# Editing a nanobody against a Burkholderiaceae carrier domain

The starting design is a nanobody that rests its CDR loops against a mostly helical patch of its target, a carrier domain-containing protein from Burkholderiaceae. All structures and binding outcomes here come from computation, and none has been measured.

Target sequence: MSLSMNNKGIESKVIEIVARTFDVDQSEITMDTIAADVDGWDSLAHATLVIRLEKNFNTTLDLKKASAAQSLGDIVSLIEASIK

Starting nanobody: QVQLQESGGGLVQAGGSLRLSCAASGHTSSIIVMGWFRQAPGKEREFVGAILPRFGVTIYADSVKDRFTISRDNAKNTVYLEMNNLKPEDTAVYYCAASDIPPLEYLDEREVDYWGQGTQVTVSS

Folding the sequences together gives this model.
Amino acid sequence: MSLSMNNKGIESKVIEIVARTFDVDQSEITMDTIAADVDGWDSLAHATLVIRLEKNFNTTLDLKKASAAQSLGDIVSLIEASIK
Amino acid sequence: QVQLQESGGGLVQAGGSLRLSCAASGHTSSIIVMGWFRQAPGKEREFVGAILPRFGVTIYADSVKDRFTISRDNAKNTVYLEMNNLKPEDTAVYYCAASDIPPLEYLDEREVDYWGQGTQVTVSS
């Protein structure tokens, strides 16, 4: 069963997961945040983040689109599309 | 209920190459990361390298990262460790390992869910 969440709920949960994954304050993360803004966001950490997001939202993300995402907003949009 | 089977170990001269294989069977869809550890006589088992097969992302211990390569064949649920420019200090039993926990920096031995039986690699001078 897919989660029934609005965009703000998805954004909030994604920010929480990113903050915990990279050990940063949630206040430092926005929809415009890119990997270069966050210490430790290399290819391994990106893969781990994708897996954590998939588990939280009970979905499977398209890996080409996930790797091509330029900002956190792009990732949120990808999650929205996968759970609809 | 995942079984890991290593193969490809043996005796090789220093400077030579050897390729190990690890085939996974059983409930393999749960596997997030597969990798290799090794244990030399009288030493603690140490991390060698790992791959997240779905993503193709690899991780290597510093001691081997210029000489060893990990790859996968997802159709066969198999990962490979290609060892080049082998040195006598690479002599060890090599263990395949698998986990359903995504790694942060390396495959933590304490998070390994499944181990192979090990395959001996001996590098003679």

Residues are numbered sequentially along each chain, without an antibody numbering scheme.

In CDR2, the binder's Leu52, Val57 and Ile59 gather around target Leu44, with Val57 also meeting Ser43. Binder Phe55 lies against the target's nonpolar Ala47, Val50, Ile51 and Leu63. Binder Arg54 forms a salt bridge with target Glu54, hydrogen-bonds to the Leu61 backbone and leans on Leu63.

From CDR1, Ile32 reaches target Ile51. In CDR3, Pro102 rests on target Thr48 and Ile51, and the backbone of Pro103 hydrogen-bonds to Thr48.

Each candidate makes one edit to the running best, initially this starting design, and is compared with it.

## L104E

What happens when glutamate replaces Leu104 in CDR3?

Prediction: L104E is predicted to be tolerated, with no real gain or loss. The leucine only grazes target Leu44, Thr48 and Arg52, and the glutamate grazes just Leu44, so there is probably little packing to lose. The starting design remains the running best.

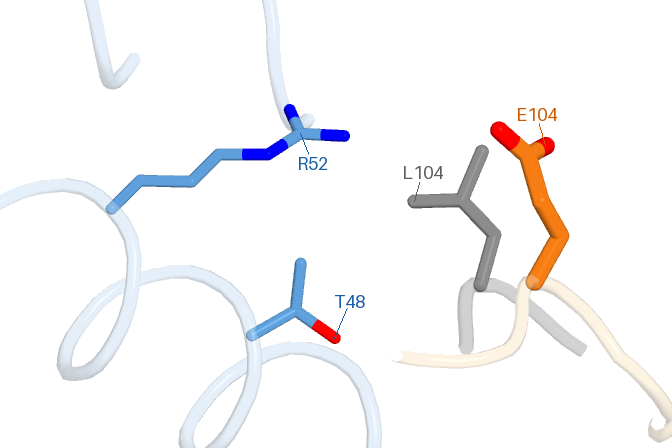
L104E near target Thr48 and Arg52, with the old side chain gray, the new one orange and target residues blue. Each close-up shows one of several predicted models, with close polar atoms joined by dashes; only those that persist from model to model count as bonds in the text.

## L52P

How does proline fare in place of Leu52 in CDR2?

Prediction: This candidate is predicted to bind far more weakly. Leucine sits against target Leu44, whereas the proline variant cannot be placed reliably on the target. Losing the leucine's nonpolar reach is a plausible cause, and proline may also strain the backbone.

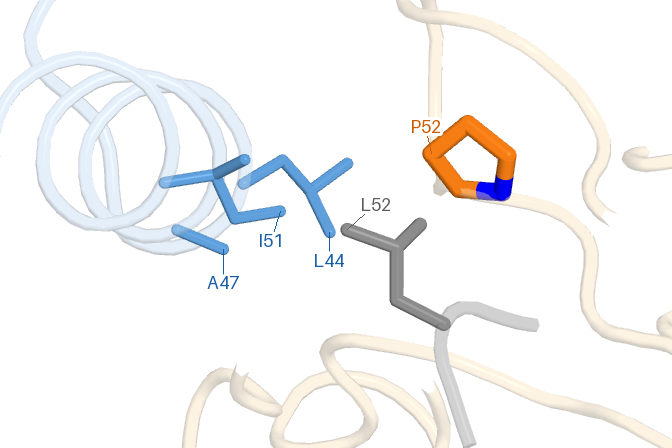
L52P with target Leu44, Ala47 and Ile51.

## L52G

What does glycine do at the same position?

Prediction: L52G is predicted to impair binding severely. The side chain that meets target Leu44 is gone, and again no dependable binding position emerges. Rigid proline and flexible glycine fare alike, suggesting that the leucine's bulk matters, though both also alter the backbone's freedom.

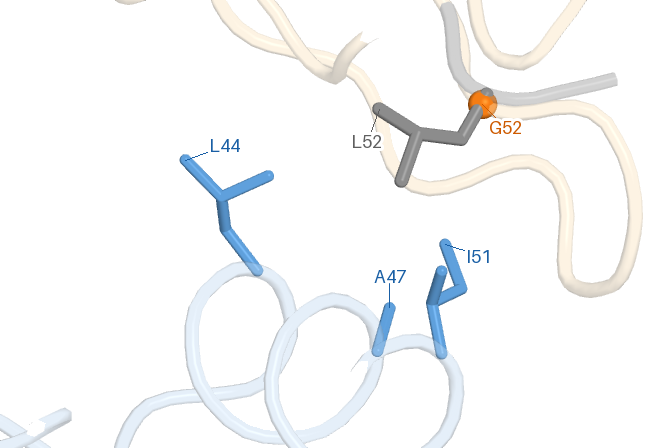
L52G laid onto the earlier design's pose, with target Leu44, Ala47 and Ile51.

## E105K

What follows from reversing the charge of Glu105 in CDR3?

Prediction: E105K is predicted to improve binding, and it becomes the running best. Glutamate and lysine both merely brush target Leu44, so this position's contacts do not explain the gain. The target's net negative charge might favor lysine, or the loop might settle differently.

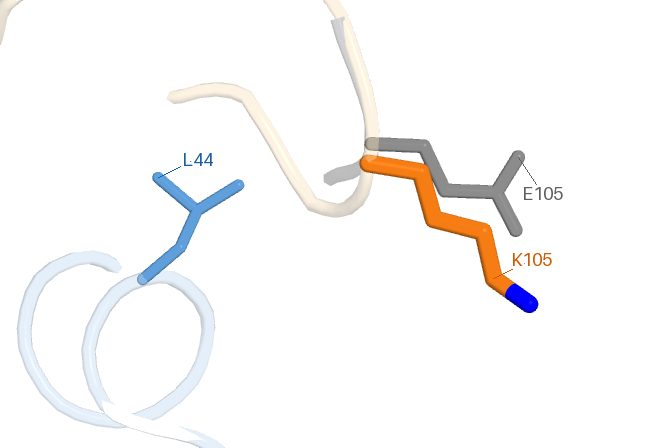
E105K beside target Leu44.

## P102Q

What is the effect of glutamine at Pro102 in CDR3?

Prediction: The predicted effect is strongly negative. The proline ring fits against target Thr48 and Ile51, while glutamine leaves Ile51 and only skims Thr48 and Arg52. A compact, nonpolar ring seems to suit this helix face better than a flexible, polar chain.

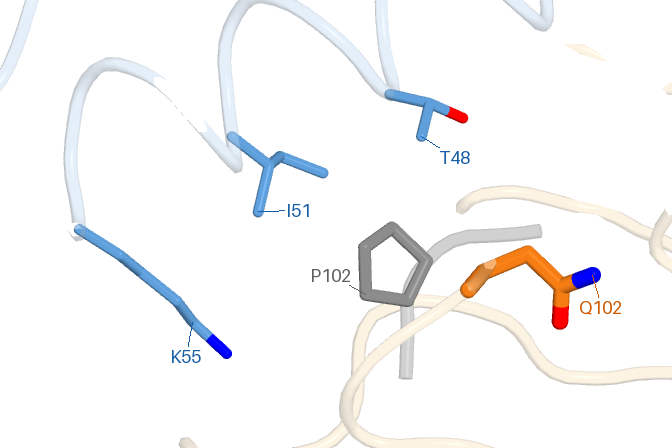
P102Q with target Thr48, Ile51 and Lys55.

## L104S

How does the binder respond to serine at Leu104?

Prediction: L104S is predicted to impair binding. In the running best, which now carries Lys105, Leu104 nestles against target Ala45 and Thr48. Serine keeps no lasting contact, probably because it is too short. The longer glutamate was tolerated here, but in a design where the leucine was only loosely engaged.

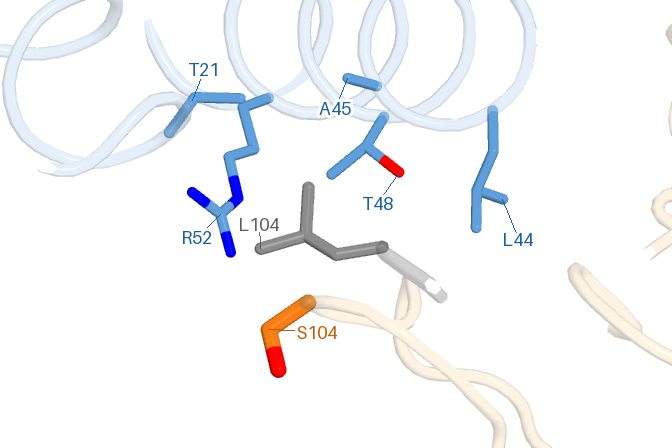
L104S with target Thr21, Leu44, Ala45, Thr48 and Arg52.

## I59L

What comes of exchanging Ile59 in CDR2 for its isomer, leucine?

Prediction: The edit is predicted to be tolerated, leaving binding about the same. Both side chains lie against target Leu44, as might be expected from their similar size and chemistry. Binder Val57 loses touch with target Ser43 at no evident cost. The running best keeps Ile59.

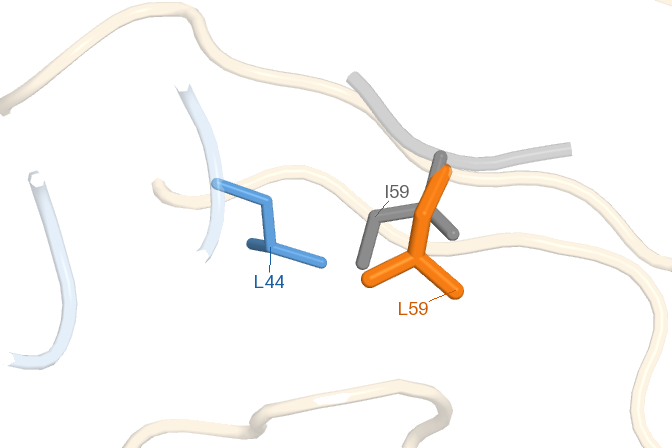
I59L beside target Leu44.

## F55Y

What does adding a hydroxyl to Phe55 in CDR2 do?

Prediction: F55Y is predicted to be highly damaging. Tyrosine meets the same target residues as phenylalanine, namely Ala47, Val50, Ile51 and Leu63, so the contacts alone give no reason. One possibility is that the hydroxyl is shielded from water in this greasy patch without finding a hydrogen-bond partner.

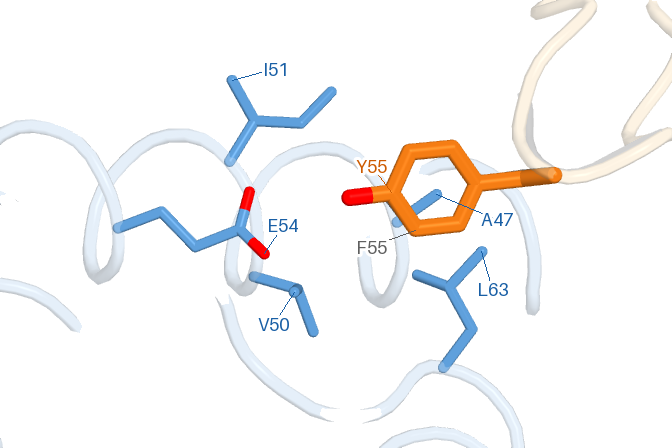
F55Y with target Ala47, Val50, Ile51, Glu54 and Leu63.

## V57F

How does phenylalanine fare in place of Val57 in CDR2?

Prediction: The candidate is predicted to bind much more weakly. Valine tucks against target Ser43 and Leu44, but with phenylalanine the modelled complex becomes uncertain. The ring may be too large for the space near the start of this helix.

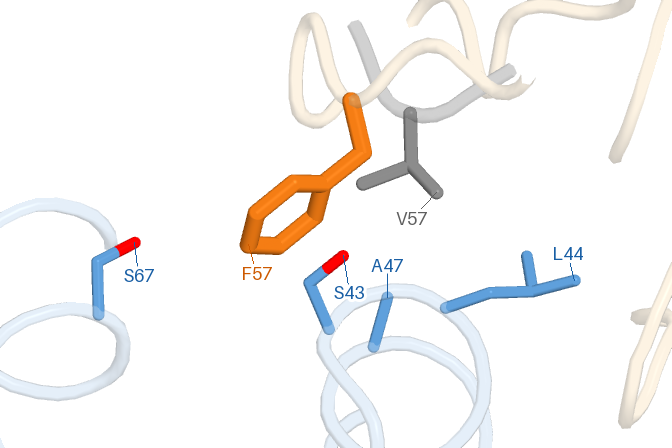
V57F with target Ser43, Leu44, Ala47 and Ser67.

## I59T

What happens when Ile59 becomes threonine?

Prediction: This candidate is predicted to bind more tightly, and the running best now carries both E105K and I59T. Threonine touches target Leu44 just as isoleucine does, leaving the gain unexplained by contacts. It may keep enough nonpolar surface for Leu44 while offering water a hydroxyl, which neither isoleucine nor leucine can do.

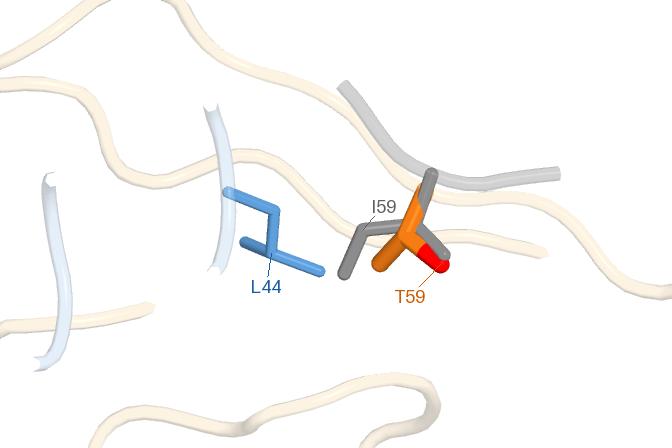
I59T beside target Leu44.

## F55V

What is the effect of valine at Phe55?

Prediction: F55V is predicted to impair binding. Valine retains target Ala47 but no longer reaches Val50, Ile51 or Leu63, and binder Val57 slips away from target Ser43. Taken with the steeper predicted loss for tyrosine, this suggests the site prefers a side chain that is both large and wholly nonpolar.

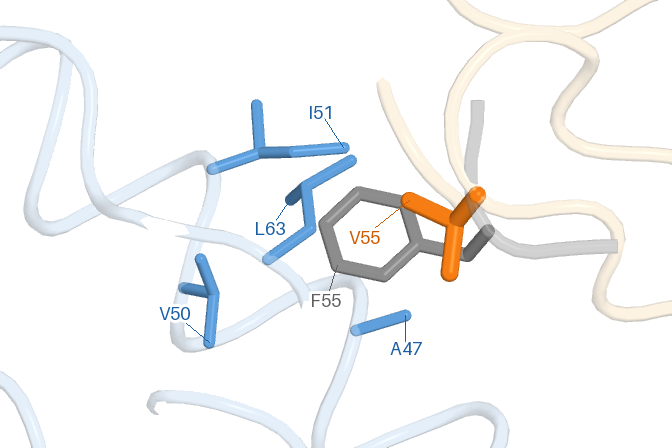
F55V with target Ala47, Val50, Ile51 and Leu63.

## P103Q

What does glutamine do in place of Pro103 in CDR3?

Prediction: P103Q is predicted to be very damaging. The backbone hydrogen bond to target Thr48 survives, so a lost contact is not the explanation. Proline restricts backbone rotation, and it may hold the loop in a shape that glutamine supports less well.

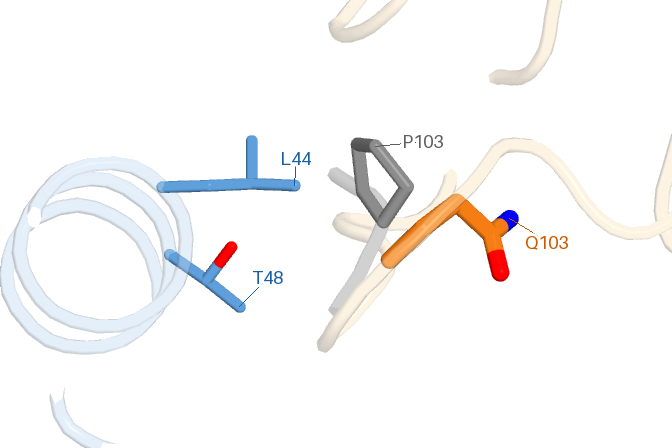
P103Q with target Leu44 and Thr48.

## P102G

What follows when Pro102 becomes glycine?

Prediction: The edit is predicted to impair binding greatly. The ring that rests on target Thr48 and Ile51 disappears, and the nanobody has no convincing placement. As with glutamine, the loop presumably loses both a fitted surface and its stiffness.

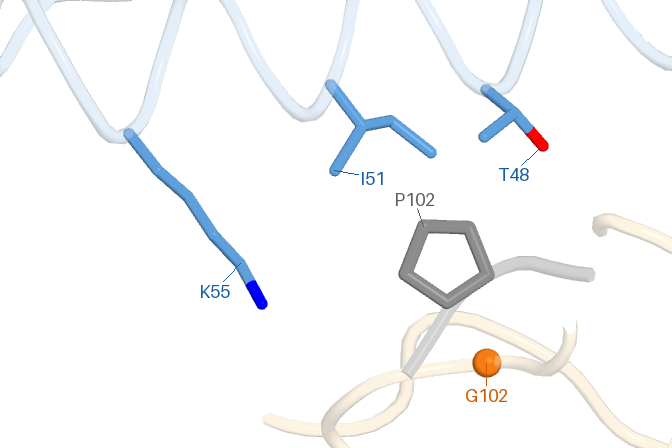
P102G laid onto the earlier design's pose, with target Thr48, Ile51 and Lys55.

## P103T

How does threonine fare at Pro103?

Prediction: The predicted effect is negative and large. The backbone hydrogen bond to target Thr48 dwindles to a glancing touch. Since glutamine keeps that bond and fares similarly, the shared problem is more likely the exchange of a rigid, nonpolar ring for a polar side chain.

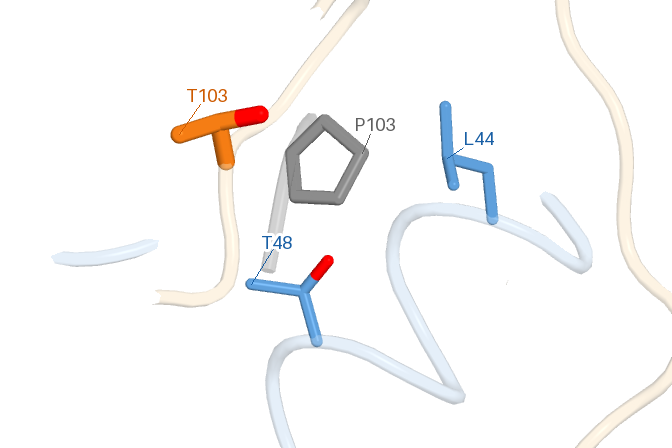
P103T with target Leu44 and Thr48.

## D100L

What comes of replacing Asp100 in CDR3 with leucine?

Prediction: This candidate is predicted to bind more weakly. In the running best, the backbone of Asp100 hydrogen-bonds to target Lys55, which the leucine scarcely contacts. Because the bond involves the backbone, aspartate may help indirectly, by shaping the loop or by placing negative charge near the lysine.

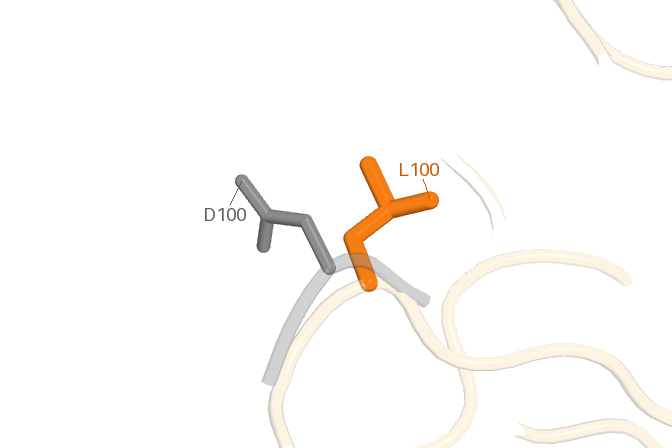
L100 replacing Asp100 in the D100L edit, with no target residue close enough to be drawn.

## F55Y with Thr59 present

What does tyrosine at Phe55 do now that the binder carries I59T?

Prediction: F55Y is again predicted to be highly damaging. Either ring contacts target Ala47, Val50, Ile51 and Leu63, so the cause remains an inference. The repeat is consistent with a hydroxyl poorly suited to this patch, whether position 59 holds isoleucine or threonine.

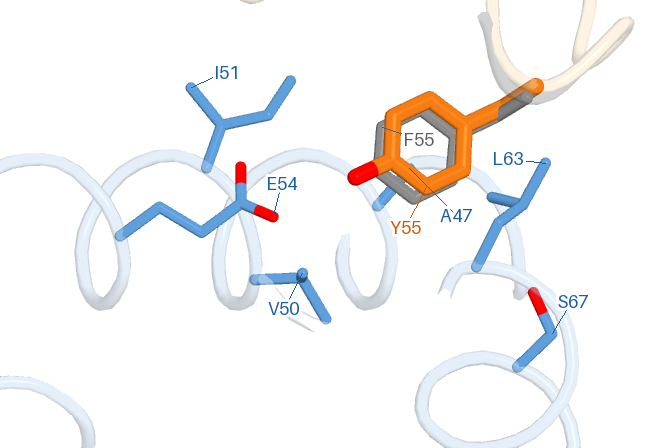
F55Y with target Ala47, Val50, Ile51, Glu54, Leu63 and Ser67.

## P103V

What happens with valine at Pro103?

Prediction: P103V is predicted to impair binding, though less than glutamine or threonine does. Valine preserves the backbone hydrogen bond to target Thr48 and adds contact with Leu44. That nonpolar contact may partly offset the loss of proline's rigidity.

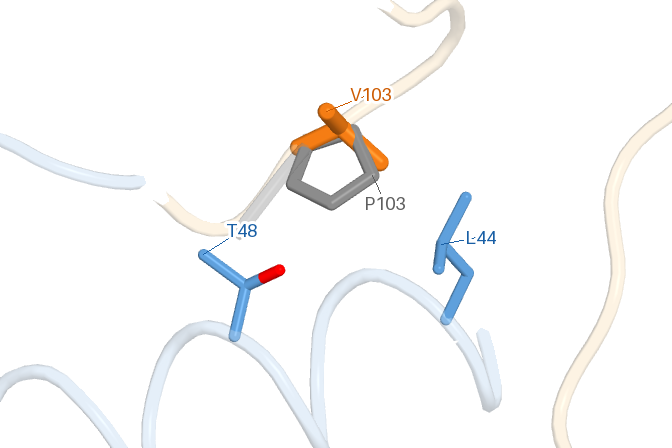
P103V with target Leu44 and Thr48.

## P103K

What is the effect of lysine at Pro103?

Prediction: The candidate is predicted to bind far more weakly. Where proline's backbone bonds to target Thr48, the lysine variant yields no trustworthy arrangement to inspect. The outcome fits the pattern here, in which polar or charged replacements cost more than nonpolar valine.

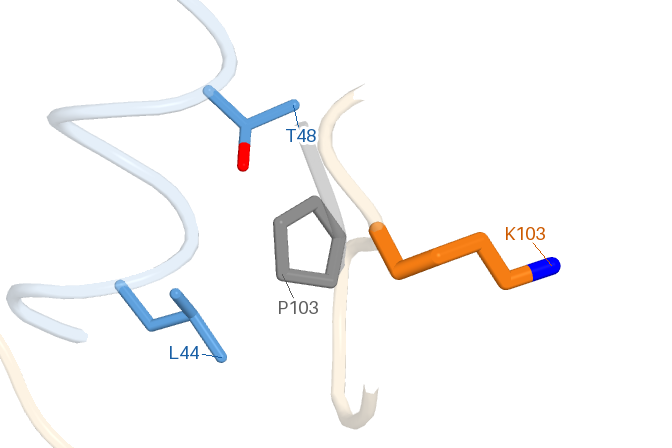
P103K with target Leu44 and Thr48.

## P102K

How does lysine fare at Pro102?

Prediction: P102K is predicted to be severely damaging. Proline's fit against target Thr48 and Ile51 gives way to a complex that cannot be modelled with confidence. Like glutamine and glycine, lysine lacks the compact ring, and nearby target Arg52 and Lys55 might also repel its charge.

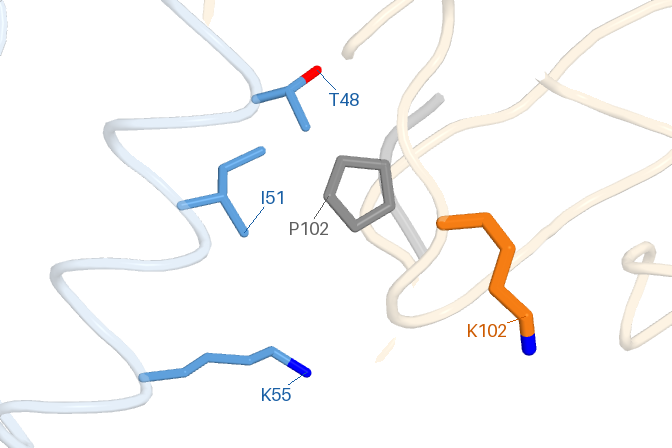
P102K with target Thr48, Ile51 and Lys55.

## The resulting design

The best design overall combines E105K and I59T. It is predicted to bind far more tightly than the starting nanobody, and its interface is modelled with confidence. The original contacts persist, joined by binder Leu104 against target Ala45 and Thr48, and by the backbone hydrogen bond from binder Asp100 to target Lys55.

Final nanobody: QVQLQESGGGLVQAGGSLRLSCAASGHTSSIIVMGWFRQAPGKEREFVGAILPRFGVTTYADSVKDRFTISRDNAKNTVYLEMNNLKPEDTAVYYCAASDIPPLKYLDEREVDYWGQGTQVTVSS

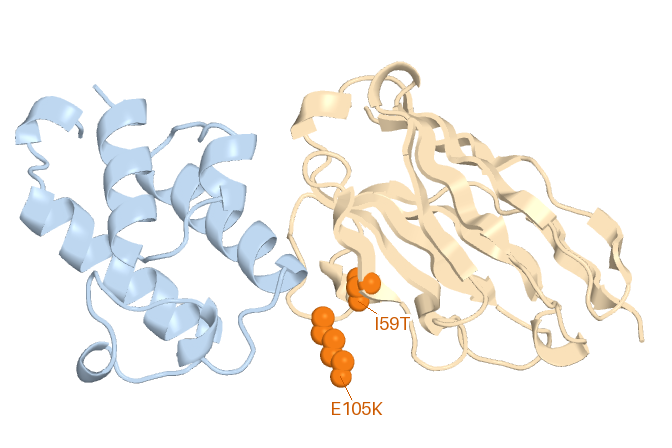
The whole final complex, with the target pale blue, the binder pale orange and the side chains changed by I59T and E105K as orange spheres.

## What this target wants from a binder

The predictions favor close nonpolar cover of the target helix running from Ser43 to Lys55. In CDR2, that means leucine at binder position 52 and a compact valine at 57, both against target Leu44, and phenylalanine at 55 across target Ala47, Val50, Ile51 and Leu63. Binder Ile32 and Arg54, the latter paired with target Glu54, hold their contacts in the final design, but no edit tests them.

In CDR3, the predictions favor prolines at 102 and 103 beside target Thr48, aspartate over leucine at 100, and leucine over serine at 104. The predicted gains come from threonine at 59 and lysine at 105, neither of which adds a contact of its own.

The predictions argue against replacing either proline, putting proline or glycine at 52, enlarging 57 to phenylalanine, and either shrinking Phe55 or giving it a hydroxyl. They also caution against judging by contacts alone, since Tyr55 and Gln103 keep their target partners yet are predicted to bind far more weakly.